A phenylalanine sits on a helix of the target, a peptidase M28 domain-containing protein from Aphanomyces, with leucines and charged residues nearby. What suits such a surface? Every structure and outcome here is a computed prediction, with nothing measured at the bench.

The target: MKFFLLVAFTALAFAADDDRRGKRLIATSDTSKVWLTPLEISDLESRSIGFVDATNGDWDKLAAFKTLREEVLHLTAKTFPSGPGYKAVVGAAIAKISTGDLKALLTEFVTKFATRYKNSAQGAQSCGWIYNQVKKLVTRPDVKLTVRQFKHSWGQYSVIARVEPAGRAAASQDIVIASAHQDSINRKNNQQAPGADDDGSGTITILQSLKILLATKEWVPVRPVEFHWYSAEETGLQGSADVVKAYASQKVDVYAQMQQDMTGWVAPGKPPVVSFMDDNTDPGLTAFLESLVNEYLAIPATHDKCGYGCSDHASWNRAGYPASMPFETNVRDLNPNIHSTRDSLATIDYNHIAEFTKLTVSYIVELTQGLR

The starting 65-residue minibinder: FSSLNQKEKRQMLLKILYKMVSRIPDEVDLLPDIVLKIKAGKADYDEIWEILLPLMGDDYDDYVN

This is the structural model for those sequences.
């Protein structure tokens, strides 16, 4: 009876069983998940309400991984150094930062693709640009660089670059991650989404940091380093949730993750800052990164909170990995141009991107030059 | 399994579930609900054992040891 009714019902009652057709399961908090239409999701975006796409169950799996790791492994929180310890190596890397190089890369990225929306034809191509930028890099004998495409159920893949010691084993296998999201959206038309600041700026910040570190002979990592360019952050953290699920299920140990989501905007009339998000982040890692801001950057640290589904650090944090989110402004000074065609190259402050490049290279050097 | 007390059953099931997440990805959709029940103290461990046992298959010793 039930089997025959289910088969017949599916074949004959398309309208009745289609309540969820075209809908996504959207979380706006740990206690609120609702099946929403595309128009209802657009309304959340227009109201700046943070959300996660929980449709495939990946978001719930991340929380379950955290519980299993805590209960089975009895893991204690990771500890971080009290402050900078490799100033000469960091200084060598920082000396290679060029606002001209940052501008050239960002200009190429933003002008080659009218959009980087995950479901657009150009969004399926723009991940290839990132992949090829890494693939063409020349390494040195003491490091090994690999790059891979992390495929999703949509056309835009995430890009993962890995740097590890060559010719000998790493002193530790827990990885240090620097990350950004590659995708862009426009509330009115996802076929026209320049995303120069959100998140072209973060994408270029970590790409140039990788190039600088490979050119910095004094840096010899003893811990694996990865650079992640996530797909589909703008549609509810879908890319990073897939990646974190894969890493957690493969039992990959992560020492630290740092998300670079928007690095190129300073609000007119406001002093430039690095604003650390204190929600969905590790306070120990955040305090360590603040010590790097105080030592290496020309601008001060502040603290704020950005809410649910804010960026890809939340996917790592949900699975119990140490994550941090240094942001380009306090939330009240958020770039008003994001998610529109006004998020253009003309709005970019390359000195601000350079500060976040200092933070990225110092973060990687300080956590990988030795075990402290 | 049946000879274990409730604490021992709980510990064994959590270790099995942790091993399963890397080995049988298609069954991972079951696992969040099971983990949440165990965490909340609302789990019937014998019922969960009956769900997990066939999923272990020929790899039983790998999961339980």
């Amino acid at each position: 009876m039930k089997f025959f009714l289910l088969v017949a019902f599916t074949a004959l009652a398309f309208a009745a069983d289609d309540d969820r057709r075209g809908k996504r399961l959207i979380a706006t908090s740990d206690t609120s998940k609702v099946w929403l239409t595309p128009l209802e999701i657009s309304d959340l975006e227009s109201r700046s309400i943070g959300f996660v796409d929980a449709t495939n169950g990946d978001w719930d799996k991340l929380a379950a991984f955290k519980t299993l790791r805590e209960e089975v492994l009895h893991l204690t929180a990771k500890t971080f150094p009290s402050g900078p310890g490799y100033k000469a190596v960091v200084g060598a890397a920082i000396a290679k930062i060029s606002t001209g190089d940052l501008k050239a890369l960002l200009t190429e990225f933003v002008t080659k693709f009218a959009t980087r929306y995950k479901n657009s034809a150009q969004g399926a191509q723009s991940c290839g640009w990132i992949y090829n930028q890494v693939k063409k890099l020349v390494t040195r004998p003491d490091v090994k660089l690999t790059v891979r495409q992390f495929k999703h159920s949509w056309g835009q893949y995430s890009v993962i670059a890995r740097v590890e010691p060559a010719g000998r084993a790493a002193a530790s296998q827990d990885i240090v991650i620097a990350s950004a999201h590659q995708d862009s959206i426009n509330r009115k038309n996802n076929q026209q989404a320049p995303g120069a600041d959100d998140d072209g700026s973060g994408t270029i910040t970590i790409l140039q940091s990788l190039k600088i570190l490979l050119a910095t002979k004094e840096w010899v990592p003893v811990r694996p380093v990865e650079f992640h360019w996530y797909s589909a952050e703008e549609t509810g953290l879908q890319g990073s949730a897939d990646v974190v699920k894969a890493y957690a299920s493969q039992k990959v140990d992560v020492y630290a993750q740092m998300q670079q989501d928007m690095t190129g905007w300073v609000a007119p009339g406001k002093p430039p800052v690095v604003s650390f998000m204190d929600d969905n982040t590790d306070p120990g890692l955040t305090a360590f990164l603040e010590s790097l801001v105080n030592e290496y950057l020309a601008i001060p640290a502040t603290h704020d909170k950005c809410g649910y589904g804010c960026s890809d650090h939340a996917s790592w944090n949900r699975a119990g990995y140490p994550a941090s989110m240094p942001f380009e402004t306090n939330v009240r000074d958020l770039n008003p141009n994001i998610h529109s065609t006004r998020d253009s190259l003309a709005t970019i402050d390359y000195n601000h991107i350079a500060e976040f490049t200092k933070l990225t290279v110092s973060y990687i050097v300080e956590l990988t030059q030795g075990l402290r | 399994f049946s000879s274990l007390n409730q604490k021992e059953k709980r510990q064994m099931l959590l270790k099995i579930l942790y091993k399963m997440v890397s080995r049988i990805p298609d069954e991972v959709d079951l696992l969040p609900d099971i983990v949440l029940k165990i965490k909340a103290g609302k789990a019937d461990y014998d019922e969960i054992w009956e769900i997990l046992l066939p999923l272990m298959g020929d790899d039983y010793d790998d999961y339980v040891n």

The binder's first helix meets the target's Phe65, Leu68, Glu71 and Val72, while its second lies along Lys61, Ala64 and Thr67. Each variant is built on, and compared with, the best design so far, called the template.

## Tyr18 and Val21

Y18W with V21I: keep or toss? Keep; predicted binding improves, and this becomes the template. Trp18 covers the same target residues as the tyrosine: Leu68, Arg69, Val72, Leu73 and Lys251. Ile21, like the valine, rests against Phe65. Larger nonpolar side chains probably fill the space better, though either mutation could be responsible.

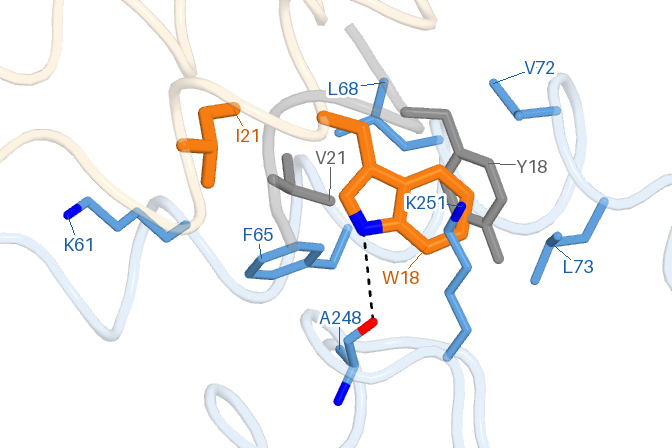
Y18W and V21I near Phe65, Leu68, Val72 and Lys251, with old side chains gray, new ones orange and target residues blue. Throughout, dashed lines are the polar contacts of just the one model drawn; a bond that most other predictions lack is treated as absent in the text.

## Ile21, Asp29 and Pro32

Are I21F, D29G and P32K a gain, a loss or a wash? A large predicted loss, with no reliable placement of the binder. A ring may crowd the target's Phe65 where Ile21 fits, and Lys32 would bring positive charge toward Lys61, which the proline touches. Asp29 has no lasting contact, but glycine could loosen its helix.

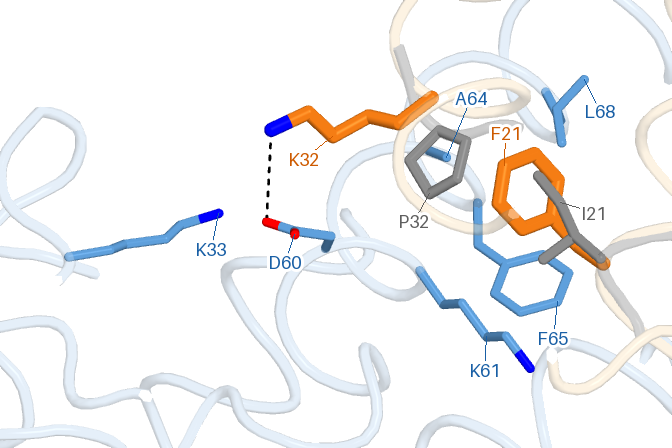
I21F and P32K beside the target's Asp60, Lys61 and Phe65.

## Lys15 and Ile21

What would you anticipate from K15G with I21E? A steep decline in predicted binding, and no dependable pose. Lys15 only grazes the target's Val72, whereas Ile21 leans on Phe65. A carboxylate suits that greasy spot poorly, and glycine may also weaken the helix.

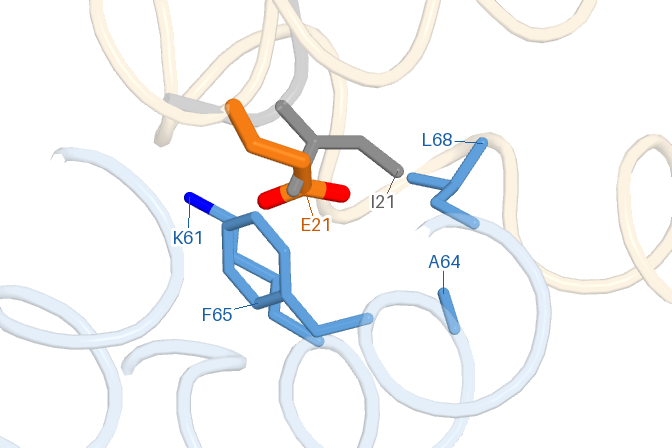
I21E, overlaid on the template's pose, near the target's Phe65 and Leu68.

## Arg10 and Asp29

Should we keep R10H with D29E? Toss it; modelled binding worsens. Arg10 forms a salt bridge with the target's Glu71, which the shorter, mostly neutral histidine only brushes. Position 29 has no stable partner before or after, so the lost bridge is the likelier cause.

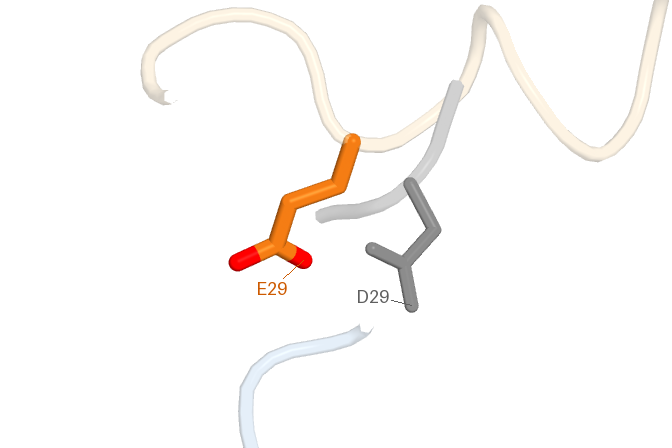
D29E, with the template overlaid on the new pose and no target residue near enough to draw.

## Leu17 and Asp29

Gain, loss or wash for L17E with D29E? A heavy loss in the prediction. The pose shifts, and Glu17 presses against the target's Leu68, which the leucine only skims. Glu29 again finds no regular partner. Setting a charge against a hydrophobic residue plausibly explains the deeper fall.

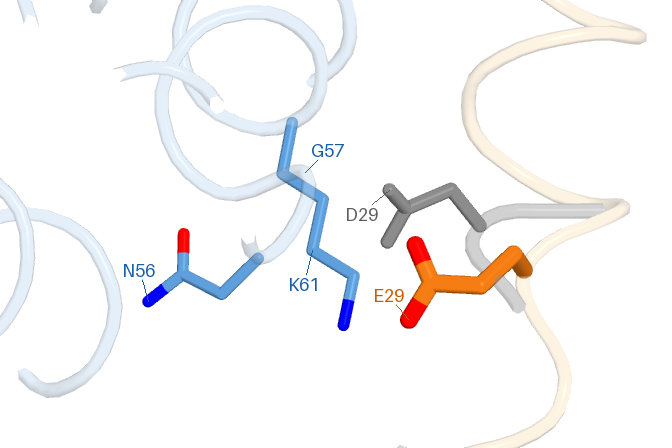
D29E near the target's Asn56 and Lys61, with the template overlaid on the new pose.

## Ile24 and Asp26

If you tried I24K with D26E, what would you expect? Essentially no change in predicted binding, so the template stays. Lys24 gains a faint touch on the target's Lys61, and Glu26 keeps the aspartate's light contact there while brushing Asn56. This binder loop seems too peripheral to matter much.

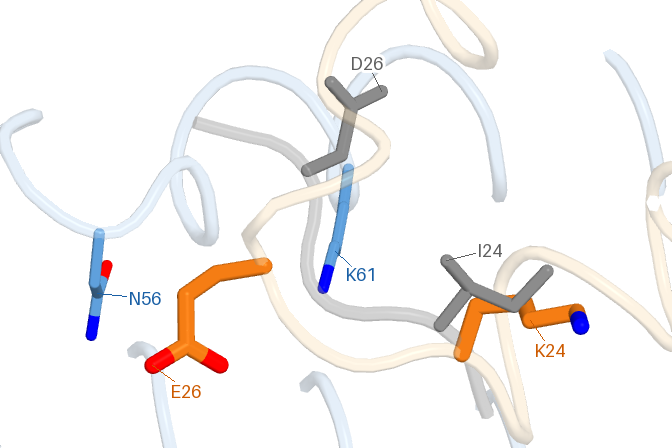
D26E and I24K beside the target's Asn56 and Lys61.

## Leu17 and Val35

L17Y with V35F: keep or toss? Toss; computed binding is far worse, and the pose becomes uncertain. Val35 nestles against the target's Ala64, Thr67 and Leu68, and Leu17 sits at the edge of Leu68. There may be no room for aromatic rings so close to that helix.

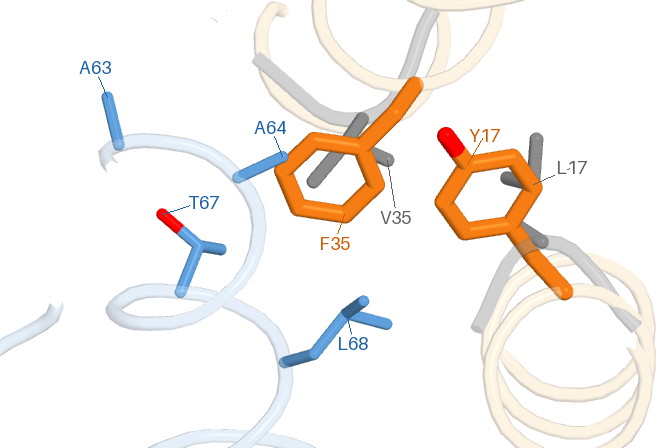
V35F and L17Y near the target's Ala64, Thr67 and Leu68.

## Ile21 and Val35

Where do I21P and V35W land: gain, loss or wash? A large predicted loss, without a trustworthy pose. Proline probably distorts the binder helix facing the target's Phe65, while tryptophan may overfill the valine's place by Ala64. Either could be enough.

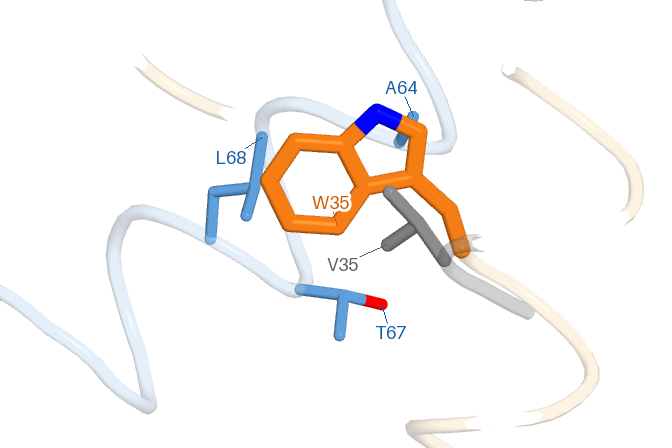
V35W, overlaid on the template's pose, beside the target's Ala64, Thr67 and Leu68.

## Leu14 and Ile24

What should follow from L14E with I24L? A sharp decline in predicted binding, with no settled placement. Leu14 lies against the target's Glu71, so a glutamate would set acid against acid. Ile24 has no consistent contact, which makes repulsion the more natural suspect.

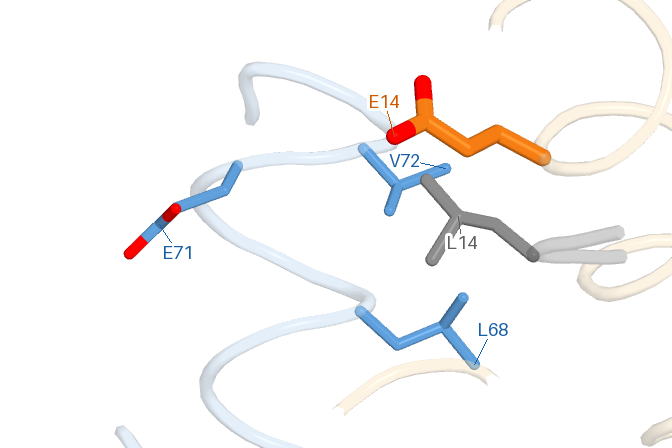
L14E near the target's Leu68, Glu71 and Val72.

## Leu14, Val28 and Pro32

Do we keep L14Y, V28I and P32V? Keep; predicted binding improves, giving a new template. Tyr14 retains the target's Glu71 and adds Thr67. Ile28 reaches Phe65, Lys245 and Ser249, where valine had no firm contact. Val32 trades the proline's Asp60 contact for Ala64 and Phe65, while holding Lys61.

Elsewhere, the binder's Ser22 gains a hydrogen bond to Lys251, and Arg10 loses its salt bridge, so that bridge is not indispensable. Fuller burial of Phe65 may drive the gain, but the three mutations share the credit.

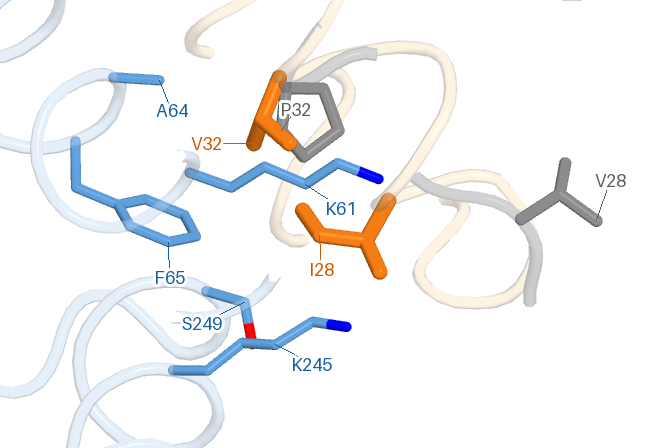
P32V and V28I near the target's Ala64, Phe65 and Lys245, with the previous template overlaid on the new pose.

## Tyr14 and Ile21

A quick check on Y14R with I21S: gain, loss or wash? A large loss in the model, which offers no convincing pose. Ile21 now touches the target's Phe65, Leu68, Ser249 and Lys251, and small, polar serine would probably leave a gap. Arginine might pair with Glu71, but it gives up the ring lying on Thr67 and Glu71.

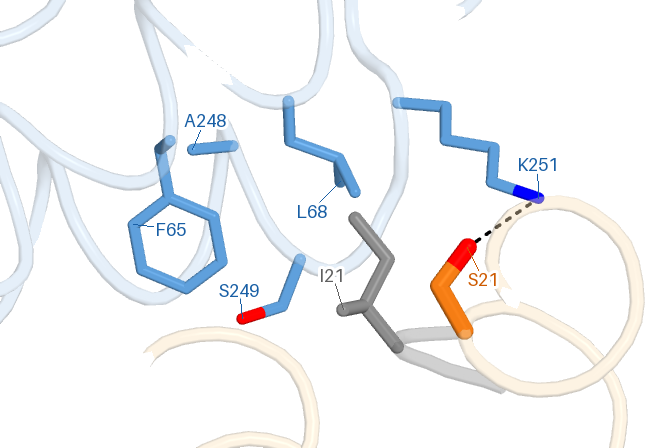
I21S among the target's Phe65, Leu68, Ser249 and Lys251.

## Leu4 and Val32

What would you anticipate from L4K with V32L? An improvement in predicted binding, and both carry forward. Position 4 makes no steady contact either way. Leu32 keeps the valine's target partners, Lys61, Ala64 and Phe65, while the binder's Asp29 settles against Lys61 and Leu36 against Asp60. Leucine may fit more snugly and favors a helix, though its effect is not isolated.

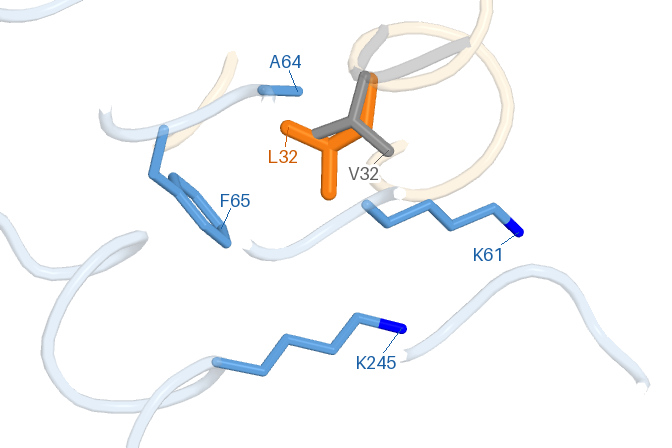
V32L beside the target's Lys61, Ala64 and Phe65.

## Leu32 and Asp33

L32Y with D33E: keep or toss? Toss; predicted binding worsens greatly. Tyr32 keeps the leucine's partners and even hydrogen-bonds to the target's Ser249. However, Glu33 loses the aspartate's slight touch on Lys61, and the binder's Leu36 leaves Lys61 too. The ring may wedge the helices apart, but these contacts hardly explain so large a drop.

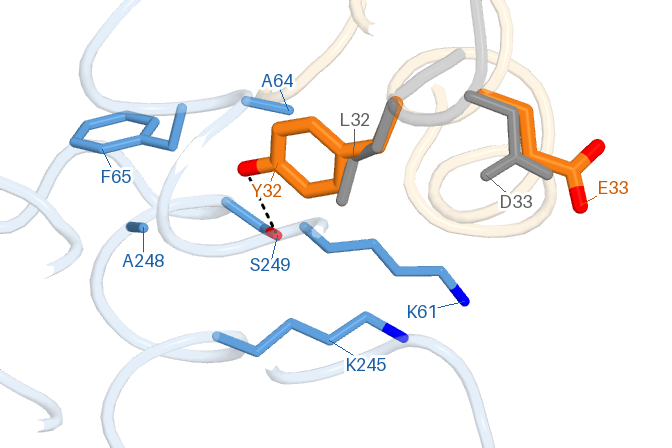
L32Y and D33E near the target's Lys61, Phe65 and Ser249.

## Leu17, Ile28 and Leu32

Are L17E, I28E and L32F a gain, a loss or a wash? A severe predicted loss, with no credible pose. Glu17 would put charge by the target's Leu68. Glu28 might attract Lys245, but it removes the isoleucine's nonpolar cover from Phe65, and Phe32 may be too bulky for the leucine's place.

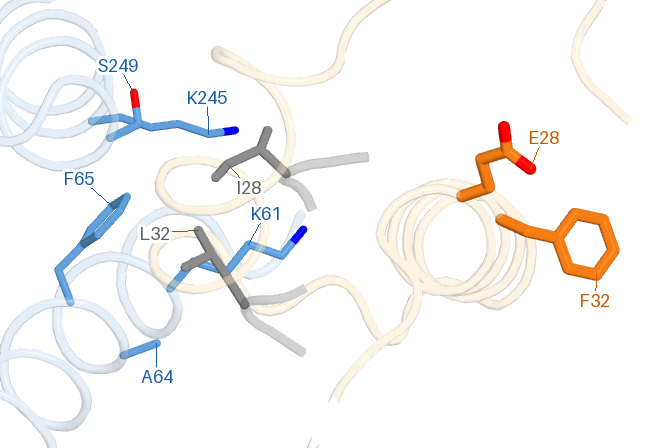
L32F and I28E, overlaid on the template's pose, near the target's Lys61, Phe65 and Lys245.

## What this target wants

The best design carries L4K, L14Y, Y18W, V21I, V28I and P32L. Its interface is confidently modelled, and it is predicted to bind far better than the start.

Its sequence: FSSKNQKEKRQMLYKILWKMISRIPDEIDLLLDIVLKIKAGKADYDEIWEILLPLMGDDYDDYVN

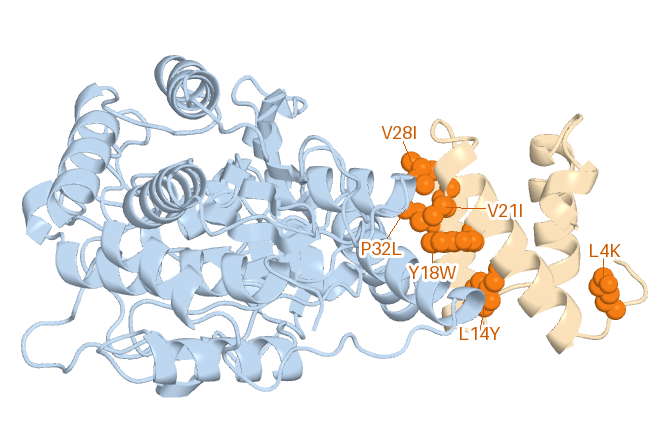
The final complex, with the target pale blue, the binder pale orange and side chains that differ from the start as orange spheres.

The predictions favor branched aliphatic side chains around the target's Phe65, supplied by the binder's Ile21, Ile28 and Leu32, with compact Val35 against Ala64, Thr67 and Leu68. Aromatics suit the other end: Trp18 across Leu68, Val72 and Leu73, and Tyr14 over Thr67 and Glu71. At the rim, the binder's Ser22 and the backbone of Trp18 hydrogen-bond to Lys251, while Asp29 forms salt bridges with Lys61 and Lys245, despite the target's nearby Asp58.

The predictions disfavor variants with aromatic rings at binder positions 17, 21, 32 or 35, charges at 14, 17, 21, 28 or 32, or serine or proline at 21. Those mutations all arrive in company, so each individual warning remains an inference.